# Reading an antibody interface on an ASCH domain

An arginine projects from a helix of our target, an ASCH domain-containing protein from Alphaproteobacteria, offering a positive tip on a long aliphatic stem. The surrounding site includes hydrophobic side chains, further helices and an acidic loop. What should an antibody Fv bring to such a surface?

Target sequence: MDGSGNDWRSLESFAFGDSPDMADRLLGFVLSGAKTATCWSVRDGQQTEIGKRMVVNDGAGQPRAVIETVSLEQLRFNEVGWTFALAEGEGDECLEDWREGHRAYFTRNGGFAPDMMLWCERFRLVETLDAKTLGEGARR

Starting design: VH: QITLKESGPTLVKPTQTLTLTCTVSGFSSTPREFHWIRQPPGKALEWLGVIWFLGNTDYNAAFMSRLTITKDNSKNQVVLTMNNMDPVDTATYYCARWALLIGSFKYWGQGTLVTVSS VL: DIQMTQSPSSLSASVGDRVTITCKASQDIGNRLAWYQQKPGKAPKLLIYDATTRFTGVPDRFSGSGYGTDFTFTISSLQPEDIATYFCQQSYSGVSTFGQGTKLEIK

Predicted complex (target, then binder):
Amino acid sequence: MDGSGNDWRSLESFAFGDSPDMADRLLGFVLSGAKTATCWSVRDGQQTEIGKRMVVNDGAGQPRAVIETVSLEQLRFNEVGWTFALAEGEGDECLEDWREGHRAYFTRNGGFAPDMMLWCERFRLVETLDAKTLGEGARR
Amino acid sequence: QITLKESGPTLVKPTQTLTLTCTVSGFSSTPREFHWIRQPPGKALEWLGVIWFLGNTDYNAAFMSRLTITKDNSKNQVVLTMNNMDPVDTATYYCARWALLIGSFKYWGQGTLVTVSS
Amino acid sequence: DIQMTQSPSSLSASVGDRVTITCKASQDIGNRLAWYQQKPGKAPKLLIYDATTRFTGVPDRFSGSGYGTDFTFTISSLQPEDIATYFCQQSYSGVSTFGQGTKLEIK
Repeated sequence: MDGSGNDWRSLESFAFGDSPDMADRLLGFVLSGAKTATCWSVRDGQQTEIGKRMVVNDGAGQPRAVIETVSLEQLRFNEVGWTFALAEGEGDECLEDWREGHRAYFTRNGGFAPDMMLWCERFRLVETLDAKTLGEGARR
Repeated sequence: QITLKESGPTLVKPTQTLTLTCTVSGFSSTPREFHWIRQPPGKALEWLGVIWFLGNTDYNAAFMSRLTITKDNSKNQVVLTMNNMDPVDTATYYCARWALLIGSFKYWGQGTLVTVSS
Repeated sequence: DIQMTQSPSSLSASVGDRVTITCKASQDIGNRLAWYQQKPGKAPKLLIYDATTRFTGVPDRFSGSGYGTDFTFTISSLQPEDIATYFCQQSYSGVSTFGQGTKLEIK
């Protein structure tokens, strides 16, 4: 029998981004259905695998969502295309906006190189963990 | 590239309701949040509120009782409505967009000055 | 809310001078601070983000420094076109908050 009421409490948790404000905004895009992808540097290690579920926290550390990894691949930063950037759902207008933002992000998080290797994940939203989170997540 | 332009009345009498429209040019399928920010003459910028992608809103607590932000995706417009205007509400009103990973307002409209006087 | 206290409120300097403006945050914000330039009648333009990083196309004479609560914006050699008001803004948490601005004039 599934333990869906208790499963998320034992799952590994994380917050998107590198500040409380960014964590809130990125969570909001996940809850809206716009964000279904994420990436990080290969130097930080493989953080997930296909089928793994994780809890997404807000900027205050409160659990708000459960996501499941659907696909995972490695690409060089300069090989990421617009289809993946759109799936990240982060408000970029074009691929160059995605590149500018991620250059800024990686520069402040361990260094940037145009040919750096990235883990590129696609995921699905499995569950929201707070009845008011759907609207409040988009607020941030 | 996206552009933002504010339009609406430049003169409003005290107690009247202000309605400003931000017209967004440049189509994109990405999620978009829009902010309203104002600046009284010679004073600091004041954040008023945001409308998020799904249409929910957050407002500065100092203004929330008289602010409404709505949007019309078919017209690419974001609308600010501010009730019970007072001379202290005289300001240039901007619509703006946040650049997420840079962490700042990268995209601004040119602004529209609204004067509130008898 | 995180309060941003900027100083001085106004400043006069000659072309070629080094200009320094400070901004203090009411709590630790790491490096999550931006600096904007606003010319009269215009919207603000982003100059510096993450405390020290120049935005694309911003001249080398503009720089930023600081971490935590104390931040400095510097123009190394003031030019006539740098007449403007300069603002800091935190992006660490909560409602975005701005410093009150520094009006810069050429004497």

Every structure and binding outcome here is a computed estimate, and none has been measured. Binder residues are marked heavy or light, and all others belong to the target. Numbering runs sequentially along each chain, without an antibody scheme. Each round edits the current lead, initially the starting design.

## Heavy p.Asp58Asn

Heavy Asp58 in CDR-H2 grazes target Arg139 and Arg140. Does its charge matter?

With asparagine, the prediction is essentially unchanged, and the current lead stays. The amide makes no steady contact, suggesting that the glancing attraction contributes little.

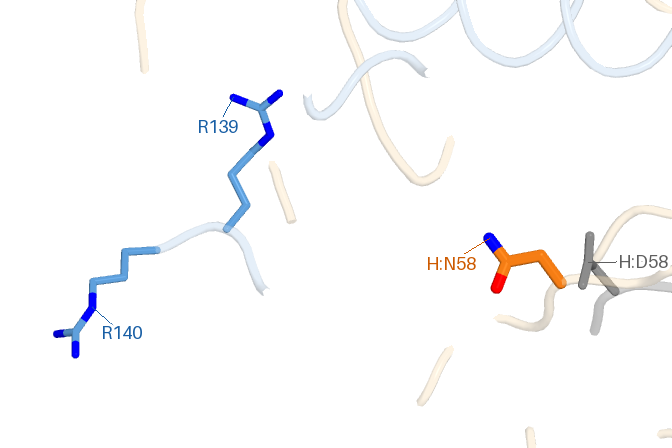
Heavy p.Asp58Asn near target Arg139 and Arg140, with the old side chain gray, the new one orange and target residues blue. Throughout, dashed lines are the polar contacts of just the one model drawn; some don't hold up in repeat predictions, and the text doesn't count them.

## Heavy p.Thr30Ala

Heavy Thr30 in CDR-H1 brushes target Leu86. What happens if we trim it to alanine?

The modelled interface holds level, and the edit is not kept. Alanine has no steady partner, and heavy Pro31 loses its packing against Gly89, apparently at little cost.

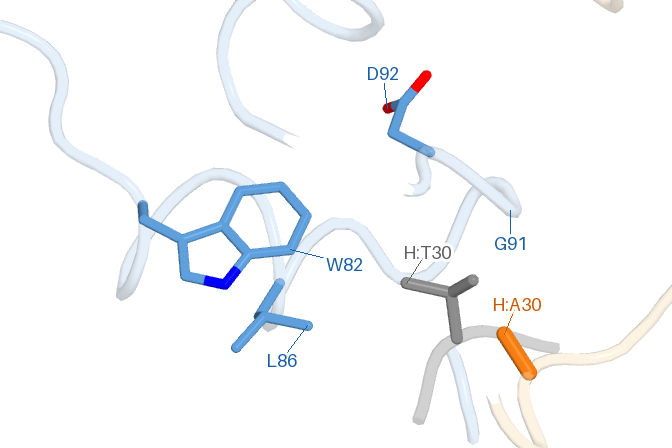
Heavy p.Thr30Ala near target Trp82, Leu86, Gly91 and Asp92.

## Light p.Ser91Tyr

Light Ser91 in CDR-L3 only just reaches target Ser19 and Asp21. How does a much larger tyrosine fare?

It comes out behind in the prediction and is dropped. The ring merely grazes Asp21, and light Arg32 stops packing against Arg108. Tyrosine may fit awkwardly, but the contacts do not settle the cause.

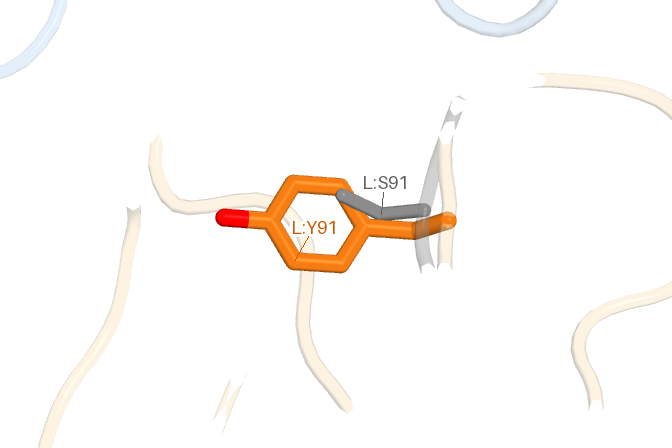
Light p.Ser91Tyr, with no target residue close enough to draw.

## Heavy p.Pro31Thr

Heavy Pro31 in CDR-H1 rests against target Ala34 and Gly89. What follows when threonine replaces its rigid ring?

The prediction hardly moves, so proline stays. Threonine holds neither contact, which suggests that this packing is dispensable.

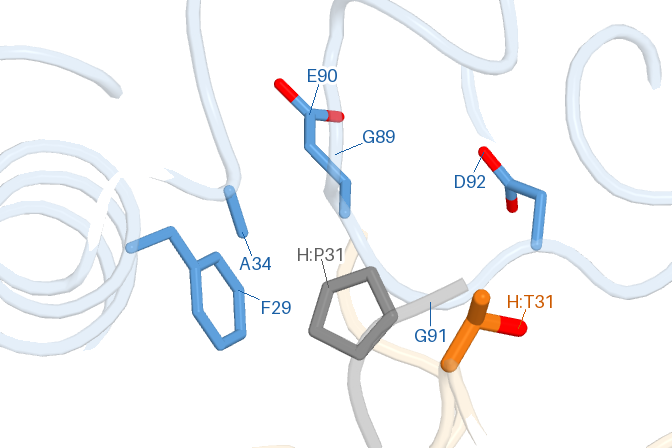
Heavy p.Pro31Thr near target Phe29, Ala34 and Gly89 through Asp92.

## Heavy p.Asn56Met

Heavy Asn56 in CDR-H2 skims target Arg139. Does a longer, nonpolar methionine change anything?

The designs come out about even, and asparagine remains. Methionine also just skims Arg139. Light Arg32 again loses its packing against Arg108, so that loss alone is unlikely to explain the earlier tyrosine result.

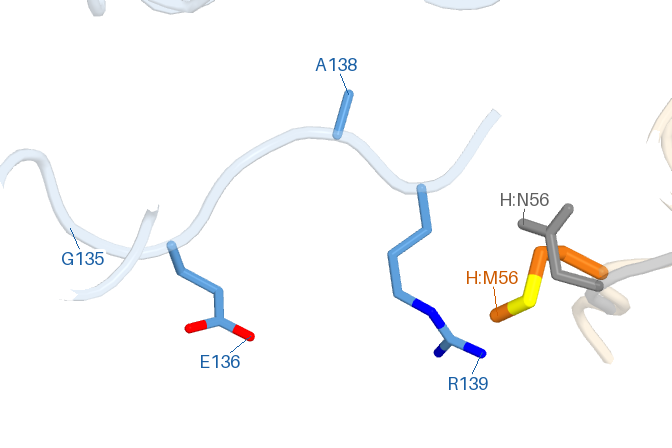
Heavy p.Asn56Met near target Gly135, Glu136, Ala138 and Arg139.

## Heavy p.Glu33Gln

Heavy Glu33 in CDR-H1 forms a salt bridge with target Arg25, our opening arginine. Can glutamine, similar in shape but neutral, stand in?

The modelled interface deteriorates, and glutamate stays. Glutamine finds no steady contact, while light Arg32 loses its hydrogen bond to the Asp18 backbone. Since size scarcely changes, the missing negative charge is the likely cause.

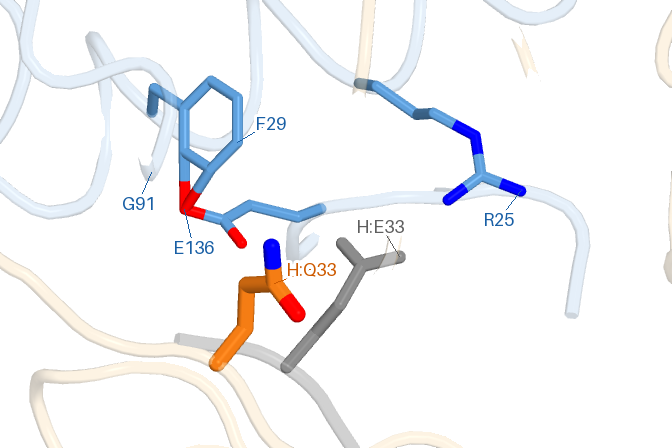
Heavy p.Glu33Gln near target Arg25, Phe29, Gly91 and Glu136.

## Light p.Ser91His

Return to light Ser91, on the fringe of target Ser19 and Asp21. What does histidine do here?

It draws level in the prediction and is not adopted. Like tyrosine, it grazes Asp21 and costs light Arg32 its packing against Arg108. The smaller ring may be easier to accommodate, though the contacts do not explain the difference.

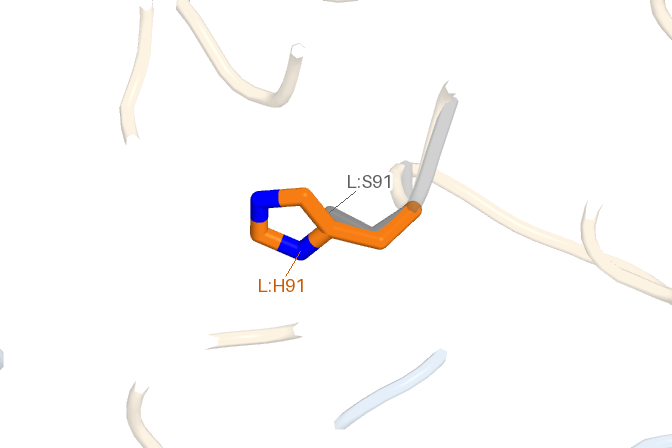
Light p.Ser91His, with no target residue within drawing range.

## Heavy p.Pro31His

Heavy Pro31 still lies against target Ala34 and Gly89. How does histidine's flat ring compare?

The modelled interface is about as good, leaving the current lead in place. Histidine keeps only the Ala34 contact, and heavy Phe53 gains packing against Gly28. This position seems to tolerate quite different side chains.

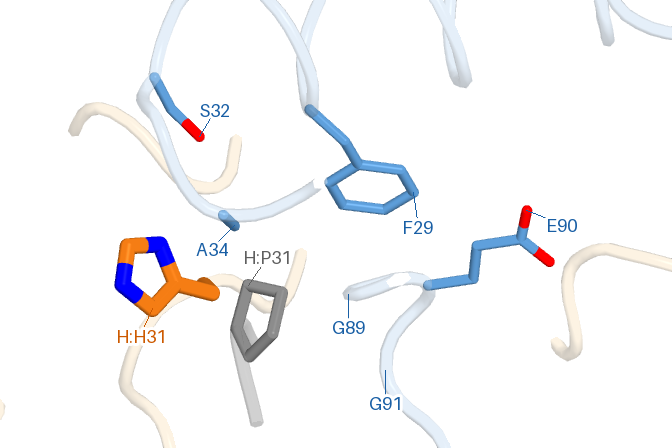
Heavy p.Pro31His near target Phe29, Ser32, Ala34 and Gly89.

## Heavy p.Leu100Val

Heavy Leu100 in CDR-H3 nestles against target Arg25, Leu26 and Glu90. What comes of shortening it to valine?

Valine comes out ahead in the prediction and enters the current lead. It retains Arg25 and Leu26 and exchanges Glu90 for Phe29. A compact, branched hydrophobic group plausibly fits this helix face more closely.

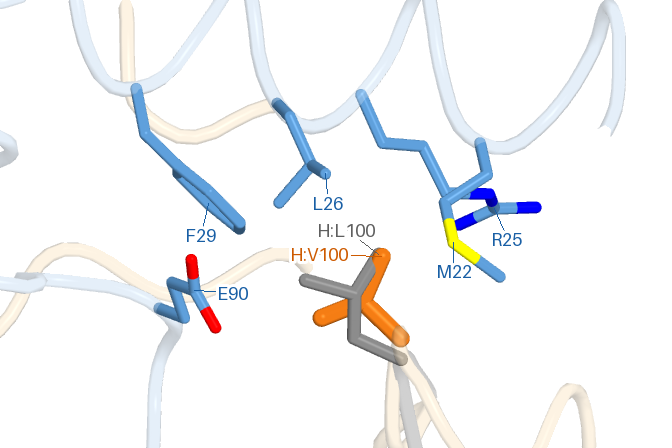
Heavy p.Leu100Val near target Met22, Arg25, Leu26, Phe29 and Glu90.

## Heavy p.Trp98Asp

Heavy Trp98 in CDR-H3 leans on target Arg25. Which suits that arginine better, the broad aromatic ring or a small aspartate?

With aspartate the modelled interface improves, and the edit is carried forward. A salt bridge to Arg25 replaces the packing. Elsewhere, heavy Leu54 meets Gly28 and the light Gly94 backbone hydrogen-bonds to Asp21, while light Arg32 loses its contacts with Asp18, including a salt bridge. Charge pairing probably drives the gain, echoing heavy Glu33, although the wider rearrangement may contribute.

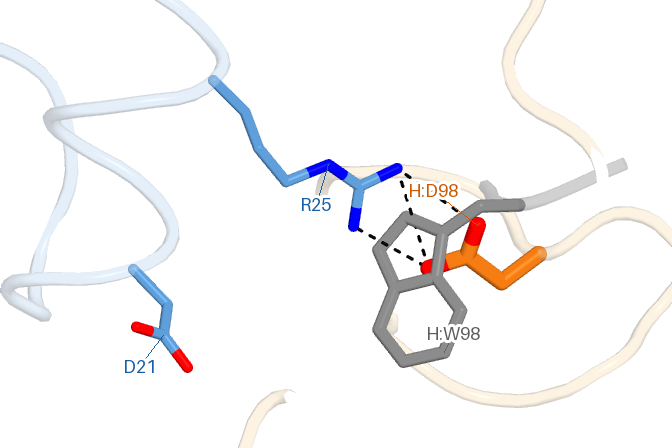
Heavy p.Trp98Asp near target Asp21 and Arg25.

## Heavy p.Leu101Asp

Heavy Leu101 in CDR-H3 sits among target Met22, Gly101, His102 and Tyr105, its backbone hydrogen-bonded to Arg108. With arginines nearby, what does aspartate do here?

It comes out far behind in the prediction and is discarded. The binder can no longer be placed reliably, so there are no new contacts to interpret. Most likely, leucine fills a largely nonpolar pocket, where a short acid would leave a gap and pay heavily for shedding water.

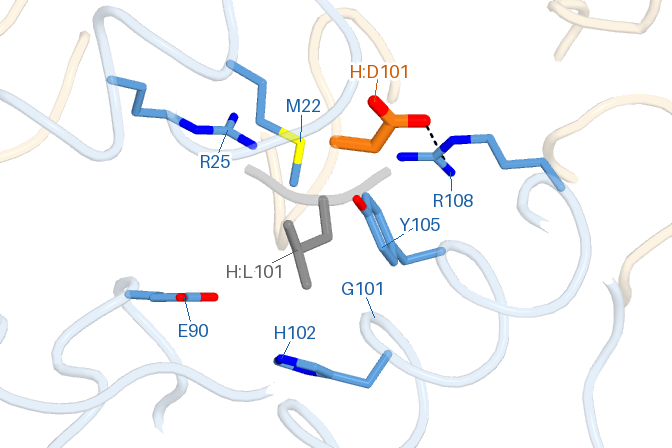
Heavy p.Leu101Asp with target Met22, Gly101, His102, Tyr105 and Arg108.

## Heavy p.Trp52Tyr

In the current lead, heavy Trp52 of CDR-H2 lies against target Arg25. Will tyrosine behave differently?

The predicted outcome is much the same, and tryptophan stays. Tyrosine also packs against Arg25, so either ring appears to supply enough surface.

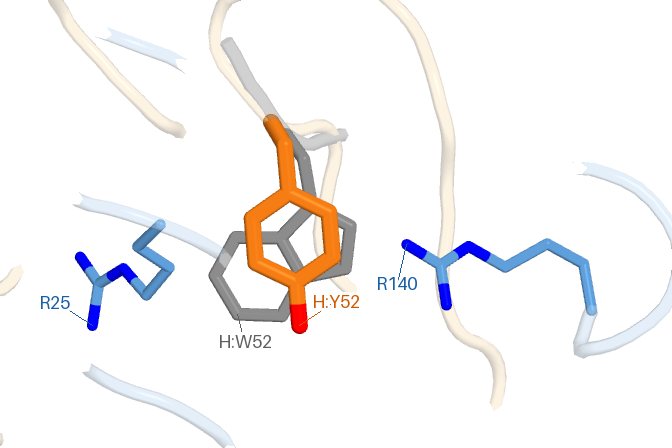
Heavy p.Trp52Tyr near target Arg25 and Arg140.

## Light p.Tyr92Gly

Light Tyr92 in CDR-L3 now only brushes target Asp21. What if glycine removes the side chain altogether?

The modelled interface neither improves nor deteriorates appreciably, and the edit is set aside. Glycine has no steady contact, and light Gly94 loses its backbone hydrogen bond to Asp21. Neither the ring nor that bond seems essential.

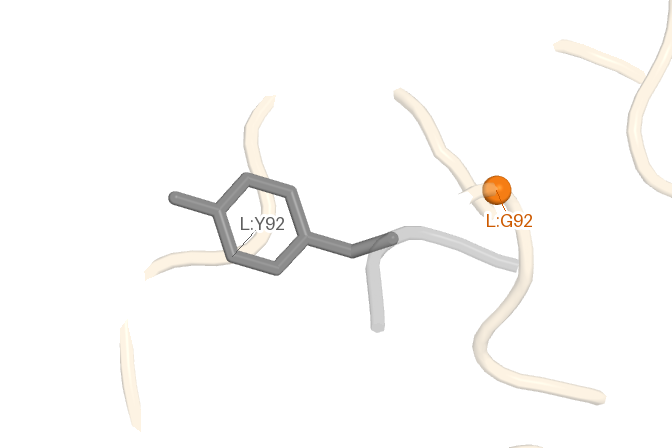
Light p.Tyr92Gly, with the old binder laid onto the new pose and no target residue close enough to draw.

## Light p.Gly94Thr

Light Gly94 in CDR-L3 hydrogen-bonds to target Asp21 through its backbone. What does a threonine side chain change?

This design comes out ahead in the prediction and becomes the current lead. Threonine hydrogen-bonds to Asp21, plausibly because a hydroxyl suits a carboxylate. Distant shifts may also matter: heavy Ile102 gains packing against Ala104, heavy Tyr107 meets Glu93, and heavy Val100 trades Phe29 for Glu90.

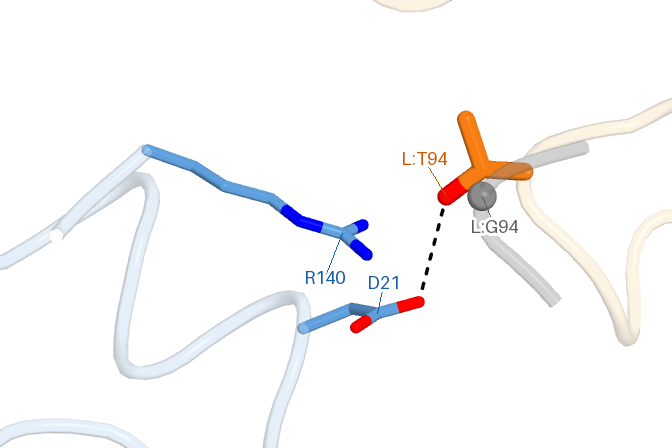
Light p.Gly94Thr near target Asp21 and Arg140.

## Heavy p.Phe53Val

Heavy Phe53 in CDR-H2 presses against target Phe29 and Ser32. Does it matter if the ring gives way to valine?

The prediction stays about level, so phenylalanine remains. Valine packs against Gly28 and Phe29, heavy Leu54 reaches Leu31, and heavy Val100 returns from Glu90 to Phe29. Meanwhile, packing is lost between heavy Ile102 and Ala104, and between light Asp50 and Arg108. Gains and losses may simply cancel.

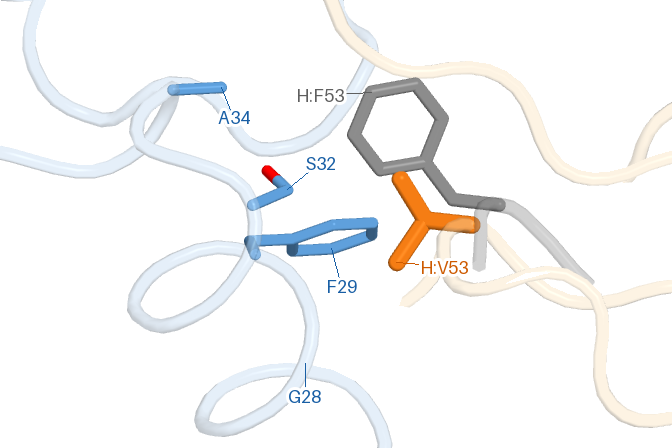
Heavy p.Phe53Val near target Gly28, Phe29, Ser32 and Ala34.

## Heavy p.Ala99Ile

Heavy Ala99 in CDR-H3 has no steady contact with the target. What happens with a bulkier isoleucine?

The modelled interface improves, and the edit is kept. Isoleucine packs against Asp97 and Glu100, light Thr56 gains a hydrogen bond to Arg103, and heavy Val100 takes up Phe29 while leaving Leu26 and Glu90. Even acidic residues offer carbon surface, and isoleucine probably fills space beside them that alanine cannot reach.

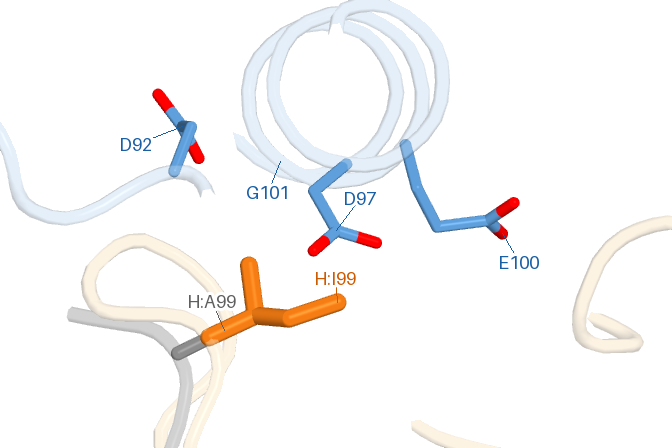
Heavy p.Ala99Ile near target Asp92, Asp97, Glu100 and Gly101.

## Heavy p.Trp98Asp/p.Ala99Ile/p.Leu100Val with light p.Gly94Thr

Together, these retained edits give the best design of the run. It comes out far ahead of the start in the prediction, with a confidently modelled interface.

Final design: VH: QITLKESGPTLVKPTQTLTLTCTVSGFSSTPREFHWIRQPPGKALEWLGVIWFLGNTDYNAAFMSRLTITKDNSKNQVVLTMNNMDPVDTATYYCARDIVLIGSFKYWGQGTLVTVSS VL: DIQMTQSPSSLSASVGDRVTITCKASQDIGNRLAWYQQKPGKAPKLLIYDATTRFTGVPDRFSGSGYGTDFTFTISSLQPEDIATYFCQQSYSTVSTFGQGTKLEIK

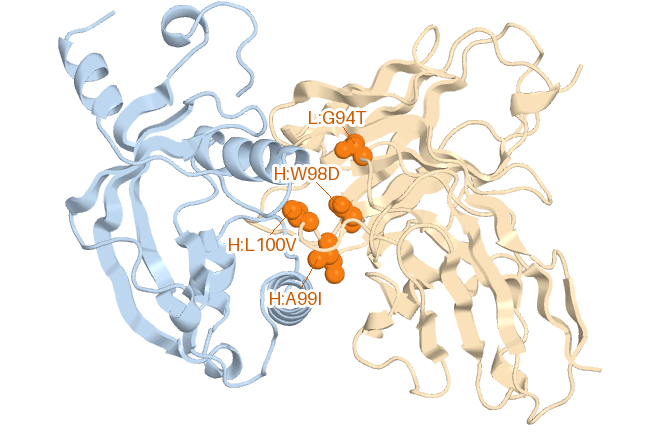
The whole final complex, with the target pale blue, the binder pale orange and side chains that differ from the start as orange spheres.

## What does this target want from a binder?

The predictions favor surrounding target Arg25 with complementary chemistry: acids at heavy 33 and 98 for salt bridges, and a compact valine at heavy 100 for packing. Tryptophan and tyrosine serve about equally alongside them at heavy 52.

They also favor hydrophobic side chains in the middle of CDR-H3, with leucine at heavy 101 against Met22 and Tyr105, and isoleucine at heavy 99 against Asp97 and Glu100. At light 94, they prefer threonine as a hydrogen-bonding partner for Asp21.

Further salt bridges in the final model join heavy Arg32 and heavy Arg97 to Glu93, heavy Lys106 to Asp97, and light Asp50 to Arg108, though no round tests them. The substitutions tried at heavy 30, 31, 53, 56 and 58 and light 92 make little predicted difference.

What should we avoid? The predictions disfavor neutralizing heavy Glu33, placing tyrosine at light 91 and, most strongly, replacing heavy Leu101 with aspartate. On this surface, they favor an acid where it can pair with Arg25, and hydrocarbon where a side chain tucks between the helices.